# Designing a nanobody against the OCT domain of Obg

This site on the OCT domain of the GTPase Obg from Listeria welshimeri serovar 6b posed a mixed chemical problem. Hydrophobic side chains from its helices and strands lay among many acidic residues and a few arginines. A binder had to cover the nonpolar surface without burying charges that lacked a partner.

Target sequence: KYIAEEPDFEITREPDGTFVLSGTKIERLFTMTNFERDASISRFARQLRAMGVDEALRKRGAKDGDIVRLLDYEFEFMD

Starting nanobody sequence: EVQLVESGGGVVQPGGSLRLSCAASGFTSNIPGAYWYRQAAGIERELIASIDRDGSTKYVDSVKGRFTISRDNSENTMYLQMNSLRAEDTGLYYCATRRLTLYGGRLVWGQGTLVTVSS

The two are predicted to dock like this:
């Protein structure tokens, strides 16, 4: 018997083309990040990439300069 | 397109006051942290004040007690109130914020607004 795993993140898209990331795991990583320190931001970015966020966005058609939002912060996609 | 536009600079006598504004556009959410830098001619830009997204502020010693940074998240605008201005405060004042990417973050700058303190 299988219990479905909660996905690490979900992606939705707003009418203006903005991608929205959500999910308990990814939001927890966000709240643990100190956005006043470059090293903390870089670590968070690596964690997102390790979870496959960049690949999932690319599959959804994300291109350089597209906007990705997580909670109240926005990130620029870079291919 | 993300843009920062400073305003409020001008010529003022020592002991005077100015209020600088920095309007951010092109963001779909709140900006993370906000910073004011200044640059005198021939010198590197100097960070003088910062405010994080929770409202916590930091200042360099040379402006502490005279300058106040603040932000209005509903307008994506930040301010620098400058009191008790001195000749050494003359320079270009830049606002900045971070643009986040999936590889880290980078600063985005405005064009600067000139403050001249002259007797």
């Amino acid at each position: 018997k299988y219990i479905a795993e909660e996905p690490d993140f979900e992606i939705t898209r707003e009418p203006d083309g903005t991608f929205v990331l959500s999910g308990t795991k990814i939001e927890r990583l966000f709240t643990m990040t100190n956005f006043e320190r470059d090293a903390s931001i870089s670590r968070f970015a690596r964690q997102l990439r390790a979870m496959g966020v960049d690949e999932a966005l690319r599959k959804r058609g994300a291109k350089d300069g597209d906007i990705v939002r997580l909670l109240d912060y926005e990130f620029e996609f870079m291919d | 397109e993300v843009q920062l536009v400073e305003s409020g600079g001008g010529v003022v006598q020592p002991g005077g006051s100015l209020r600088l504004s920095c309007a951010a556009s092109g963001f779909t959410s709140n900006i993370p942290g906000a910073y004011w830098y200044r640059q005198a001619a021939g010198i590197e830009r100097e960070l003088i004040a910062s405010i994080d997204r929770d409202g916590s502020t930091k200042y360099v010693d040379s402006v502490k007690g005279r300058f106040t940074i603040s932000r209005d998240n509903s307008e994506n605008t930040m301010y620098l109130q400058m009191n008790s201005l001195r000749a050494e405060d003359t320079g270009l004042y830049y606002c900045a914020t971070r643009r986040l990417t999936l590889y880290g973050g980078r600063l985005v700058w405005g064009q600067g607004t000139l403050v001249t303190v002259s007797s």

All structures and effects came from computational assessment of the interface, not from experiment. Residues are numbered sequentially along each chain rather than by an antibody scheme. Every mutation was made in the binder, on the best design so far, called the current lead.

Trial 1. L102D replaced a CDR3 leucine that rested against target L48, D54 and F77 and made a backbone hydrogen bond to target R49. The mutation was predicted to weaken binding greatly and was discarded. No reliable bound arrangement emerged. Aspartate probably suited this spot poorly, since it would have to shed water beside hydrophobic residues and another acid.

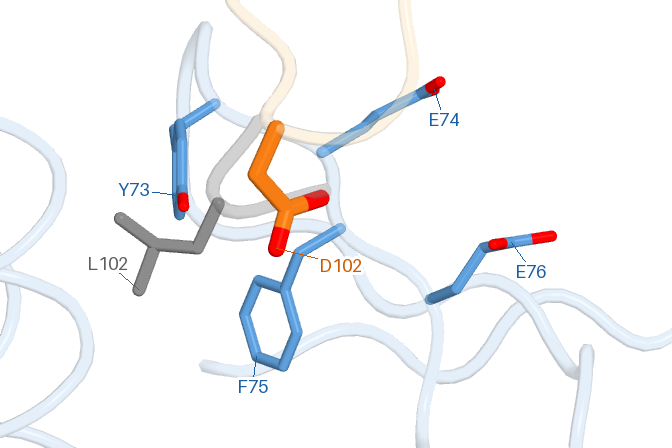
L102D near target Y73, E74, F75 and E76, with the old binder laid onto the new pose, the old side chain gray, the new one orange and target residues blue. Here and below, any dashes link polar atoms that lie close in one sampled model; the discussion ignores those that don't recur across predictions.

Trial 2. Y103R changed the next CDR3 residue, whose ring lay against target R49 and M78. Predicted affinity was slightly higher, making this the current lead. The arginine kept the contact with target M78 and added a hydrogen bond to its backbone, but sat close to target R49. Repulsion between those positive charges may have offset part of the gain.

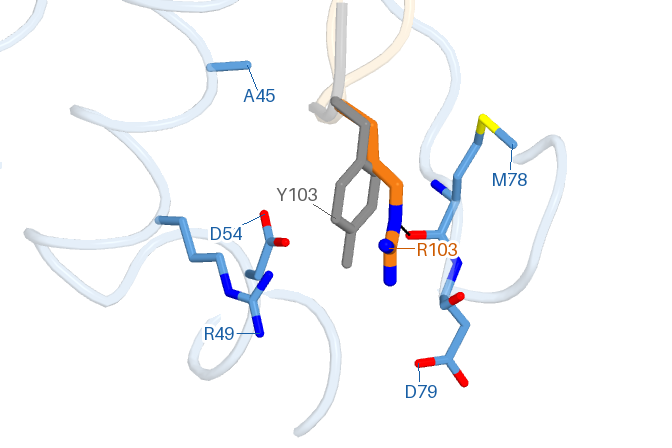
Y103R with target R49, M78 and D79.

Trial 3. R53I and R106Y removed two arginines. In CDR2, R53 had touched target D72 and Y73 and hydrogen-bonded to the D72 backbone, while R106 in CDR3 had only grazed target D38. The variant was expected to be a weaker binder and was dropped. I53 still met target Y73, and Y106 lightly brushed target E76. Losing the hydrogen bond and two positive charges near an acidic surface may have been costly.

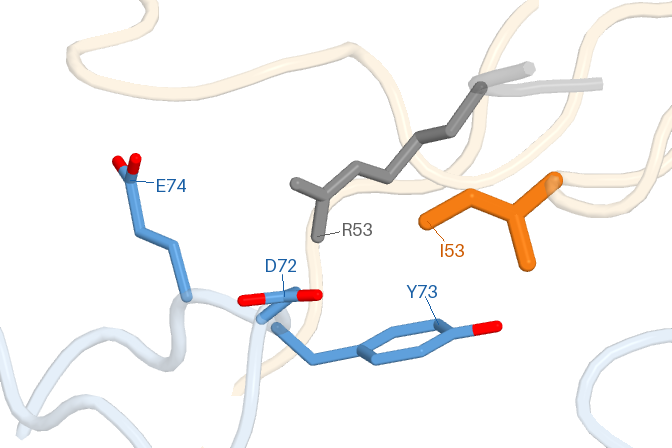
R53I with target D72, Y73 and E74.

Trial 4. T101Q lengthened a CDR3 side chain that leaned on target M78. Predicted binding was weaker, so threonine stayed. Glutamine preserved that contact and added a hydrogen bond to target E76, but binder R98 lost its contacts with target E36, and binder R53 left target Y73. The new bond apparently did not repay the rearrangement elsewhere.

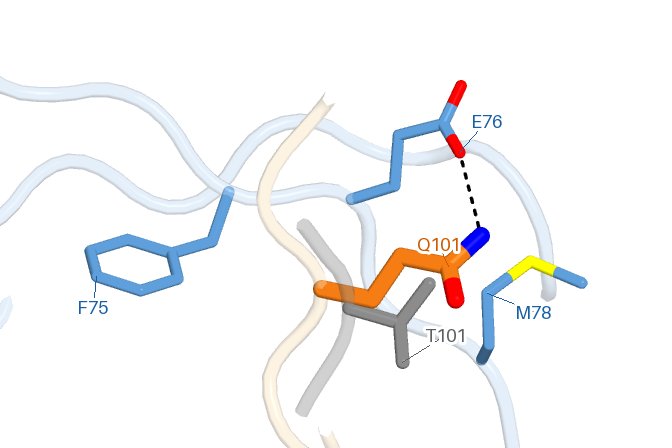
T101Q with target F75, E76 and M78.

Trial 5. Y35H was paired with R98N. Binder Y35, in CDR1, had scarcely reached target E36, whereas R98, in CDR3, had hydrogen-bonded to the backbone of target F35 and E36 and formed a salt bridge with target D38. The pair was predicted to impair binding and was not kept. The binder could not be placed with confidence. R98N seemed the likelier cause, because asparagine has neither the reach nor the charge of arginine.

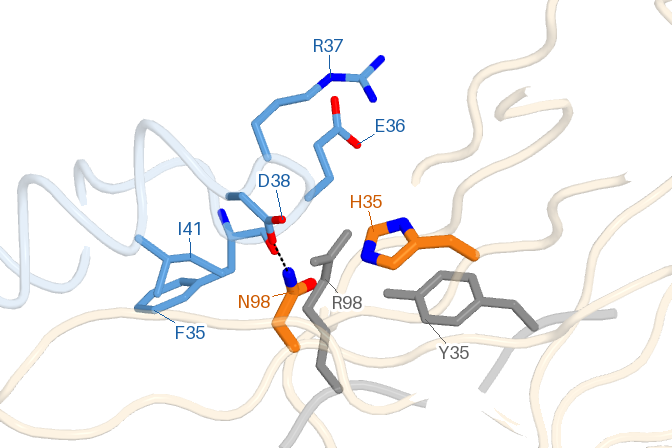
R98N and Y35H with target F35, E36, D38 and I41.

Trial 6. S29R and R99V altered a CDR1 serine touching target E74 and a CDR3 arginine salt-bridged to target E76. Predicted affinity was probably lower, and the current lead stood. R29 formed a salt bridge with target E74 but also approached the like-charged target R69, while V99 hardly reached target E76. One salt bridge may thus have been traded for another in less favorable surroundings.

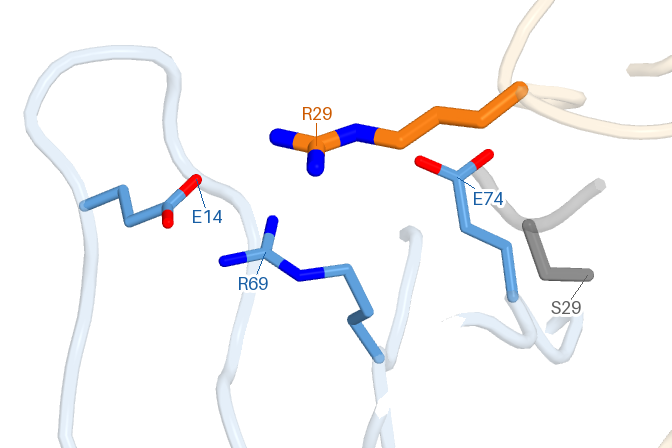
S29R with target E14, R69 and E74, the old binder laid onto the new pose.

Trial 7. R98N and R99Y replaced the neighboring CDR3 arginines that formed salt bridges with target D38 and E76, respectively. Together they were predicted to weaken binding, and both arginines were retained. N98 hydrogen-bonded to the backbone of target F35, while Y99 made only glancing contacts. The binder shifted, and its L100 lost both its packing against target F35 and I41 and its backbone bond to target E76. The arginines may therefore have helped to position the whole loop.

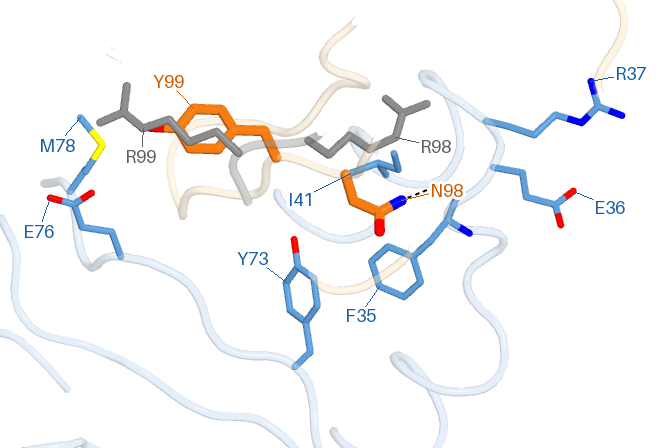
R98N and R99Y with target F35, I41, Y73, E76 and M78.

Trial 8. S29K and R106K put lysines where serine had contacted target E74 and arginine had skimmed target D38. Predicted binding was essentially unchanged, and neither was adopted. K29 lay against target E74 without forming a salt bridge, and K106 found no lasting partner. Simply placing a positive charge near an acid seemed to offer little.

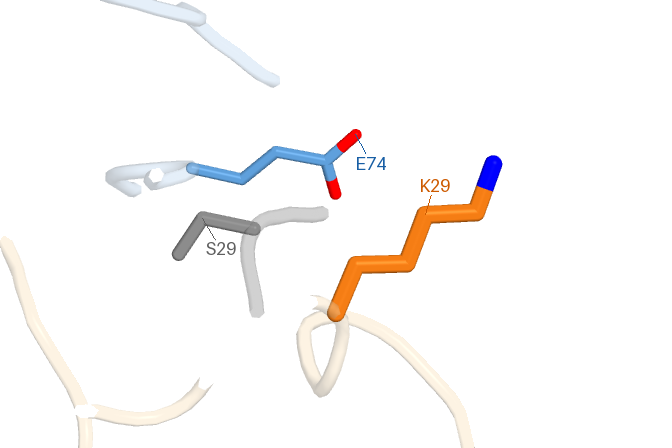
S29K with target E74, the old binder laid onto the new pose.

Trial 9. P32V and L102M exchanged two nonpolar residues. The CDR1 proline had rested on target Y73. In the current lead, the leucine had touched target V68, F75 and F77 and shared a backbone hydrogen bond with target E76. This variant was expected to be a stronger binder and became the current lead. Both new residues kept the same partners, so the contacts did not explain the gain. Flexible methionine may have fitted more closely, or removing proline may have relaxed CDR1.

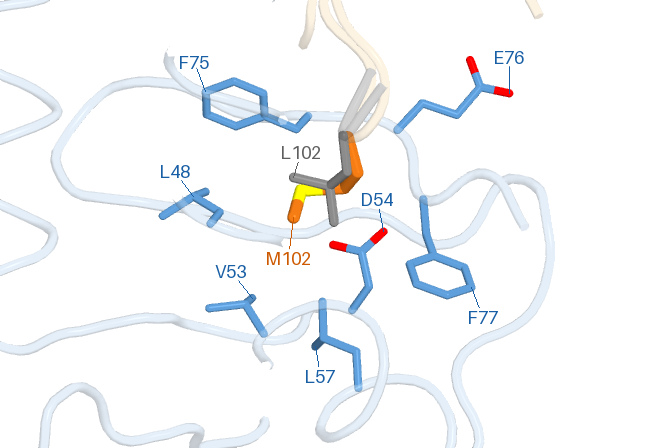
L102M with target L48, F75, E76 and F77.

Trial 10. R53I was combined with M102R. The arginine had engaged target Y73 and the D72 backbone, and the methionine had sat among target V68, F75 and F77. Predicted affinity was far lower, and the pair was rejected. No dependable pose was found. Because R53I had still allowed a pose in trial 3, suspicion fell mainly on the charge introduced among hydrophobic residues, as in trial 1.

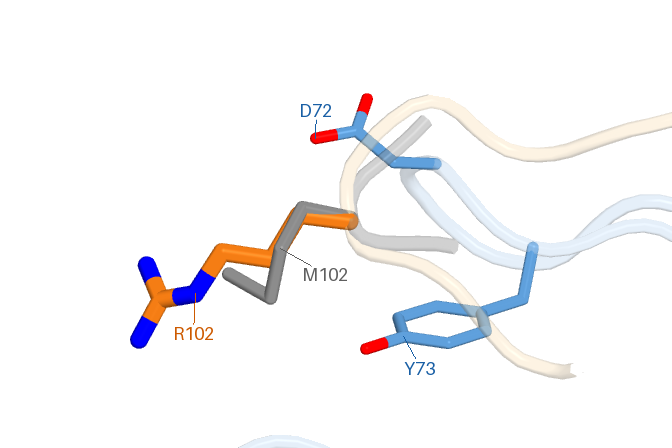
M102R with target D72 and Y73, the old binder laid onto the new pose.

Trial 11. D54F and R106Y replaced a CDR2 aspartate with no steady partner and an arginine that now just brushed target M78. They were predicted to improve binding, and both entered the current lead. Y106 hydrogen-bonded to target E76, and binder T28 gained hydrogen bonds to target E74, although F54 made no lasting contact. The new bonds or the removal of a negative charge could have helped. R106Y had also been part of the unsuccessful pair in trial 3, so it could not be credited alone.

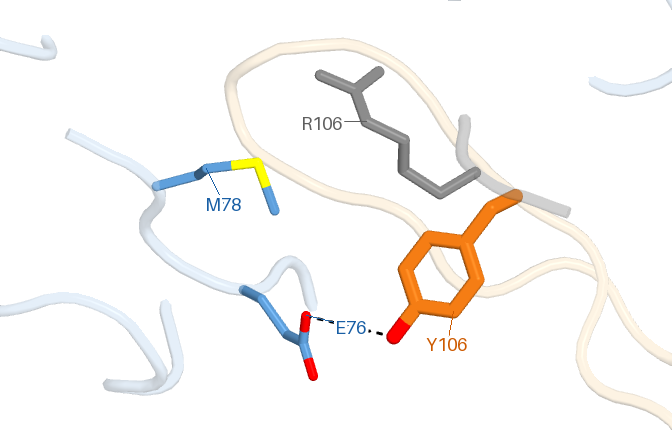
R106Y with target E76 and M78.

Trial 12. I31P and D52R changed a CDR1 isoleucine in faint contact with target Y73 and a CDR2 aspartate lying against target E36. Predicted binding was weaker, and the current lead was kept. R52 formed a salt bridge with target E36, but P31 had no steady partner, and binder T28 moved its hydrogen bonding from target E74 to E76. Disturbing CDR1 may have outweighed the better charge match.

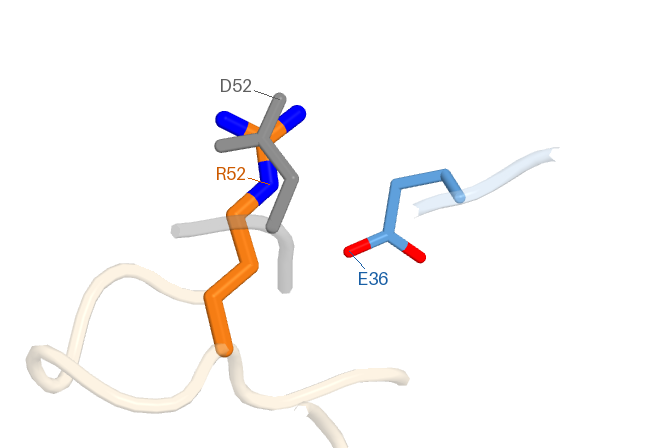
D52R with target E36.

Trial 13. N30R was tried with D52R. The CDR1 asparagine had touched target Y73 and shared a backbone hydrogen bond with target D72, while the aspartate had adjoined target E36. The combination was predicted to impair binding and was set aside. R52 again paired with target E36, but R30 contacted target E74 instead of D72 and Y73, and binder T28 again switched to target E76. CDR1 seemed to have slipped along the strand, though either mutation could have been responsible.

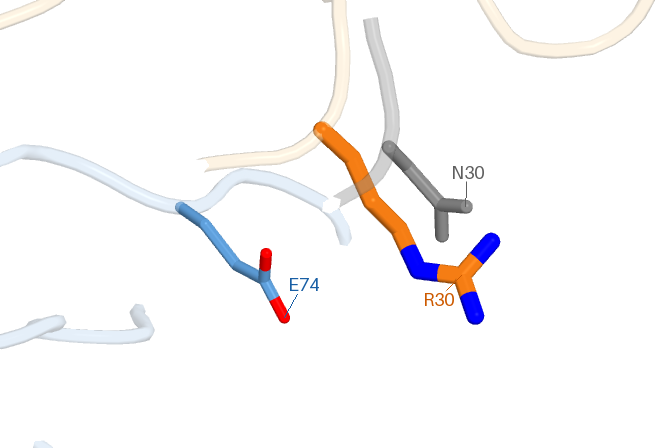
N30R with target E74, the old binder laid onto the new pose.

Trial 14. N30F and M102Y introduced aromatic rings where asparagine had met target D72 and Y73 and methionine had nestled among target L48, V68, F75 and F77. The result was expected to be a much weaker binder and was discarded. It had no trustworthy pose. A rigid, hydroxyl-tipped ring may not have fitted where leucine and methionine did, although the CDR1 mutation could also have contributed.

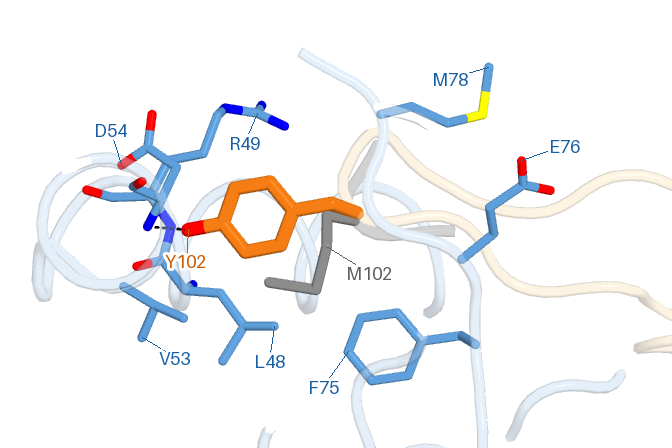
M102Y with target L48, R49, D54 and F75.

Trial 15. F54D and R98G restored aspartate at a position without steady contacts and removed the side chain that engaged target D38, I41 and the F35 backbone. Predicted affinity was much lower, and neither was carried forward. No convincing complex emerged. Earlier leads had tolerated binder D54, which pointed toward R98G, since glycine would forfeit the salt bridge and loosen the loop.

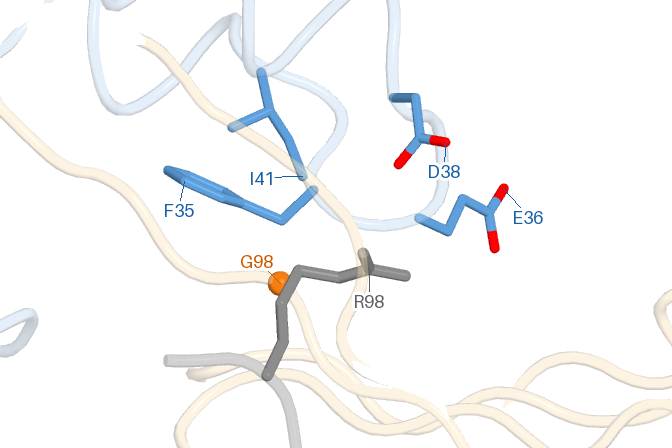
R98G with target F35, E36, D38 and I41.

Trial 16. G33K and L100I changed a CDR1 glycine at the fringe of target E36 and a CDR3 leucine that lay against target F35, I41 and F75 and paired with the E76 backbone. They were predicted to weaken binding severely and were rejected. The binder's position was left uncertain. Lysine may have lacked room, or isoleucine's branch near the backbone may have spoiled the fit, but the trial could not separate these explanations.

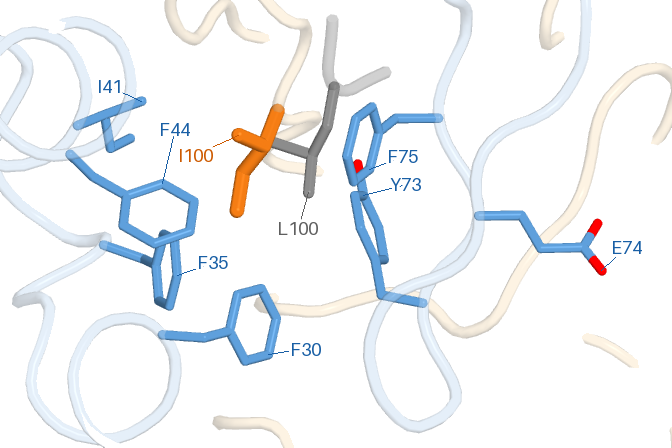
L100I with target F35, I41, Y73 and F75.

The best design overall came from trial 11 and carried P32V, D54F, L102M, Y103R and R106Y. Its predicted binding was far stronger than that of the starting nanobody, and its interface was modelled with moderate confidence.

Final nanobody sequence: EVQLVESGGGVVQPGGSLRLSCAASGFTSNIVGAYWYRQAAGIERELIASIDRFGSTKYVDSVKGRFTISRDNSENTMYLQMNSLRAEDTGLYYCATRRLTMRGGYLVWGQGTLVTVSS

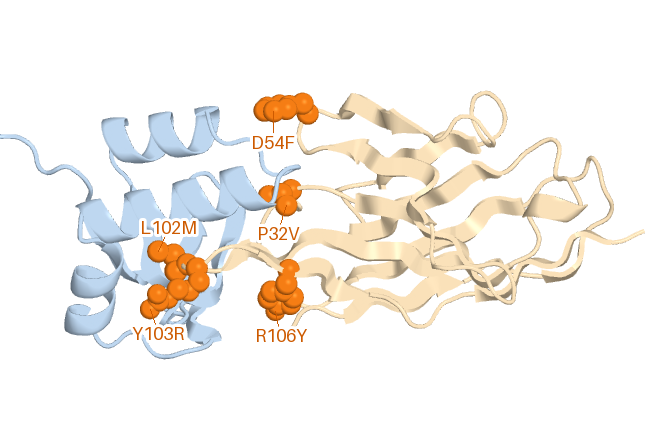
The whole final complex, with the target pale blue, the binder pale orange and the side chains that differ from the start shown as orange spheres.

Against this target, the predictions favored a hydrophobic CDR3 center flanked by well-placed polar groups. Binder L100 covered target F35, I41 and F75, while binder M102 met target L48, V68, F75 and F77, and both hydrogen-bonded to the backbone of target E76. Position 102 appeared to need a nonpolar, nonaromatic side chain. Around this center, the favored binder residues were arginine at 98 for target D38 and the F35 backbone, arginine at 99 for target E74 and E76, and compact threonine at 101 and arginine at 103 for target M78. Binder V32 and R53 added packing against target F35 and Y73, binder Y106 hydrogen-bonded to target E76, and the small polar binder residues at 28 to 30 lined target D72 to E74.

The predictions argued against putting a charge at binder position 102 or shortening R98. With less certainty, because the mutations came in pairs, they also argued against replacing R53, R99 or L100, enlarging N30 or G33, and placing arginine at 52. An added salt bridge or hydrogen bond did not by itself ensure stronger predicted binding, and each had to be weighed against the contacts lost elsewhere.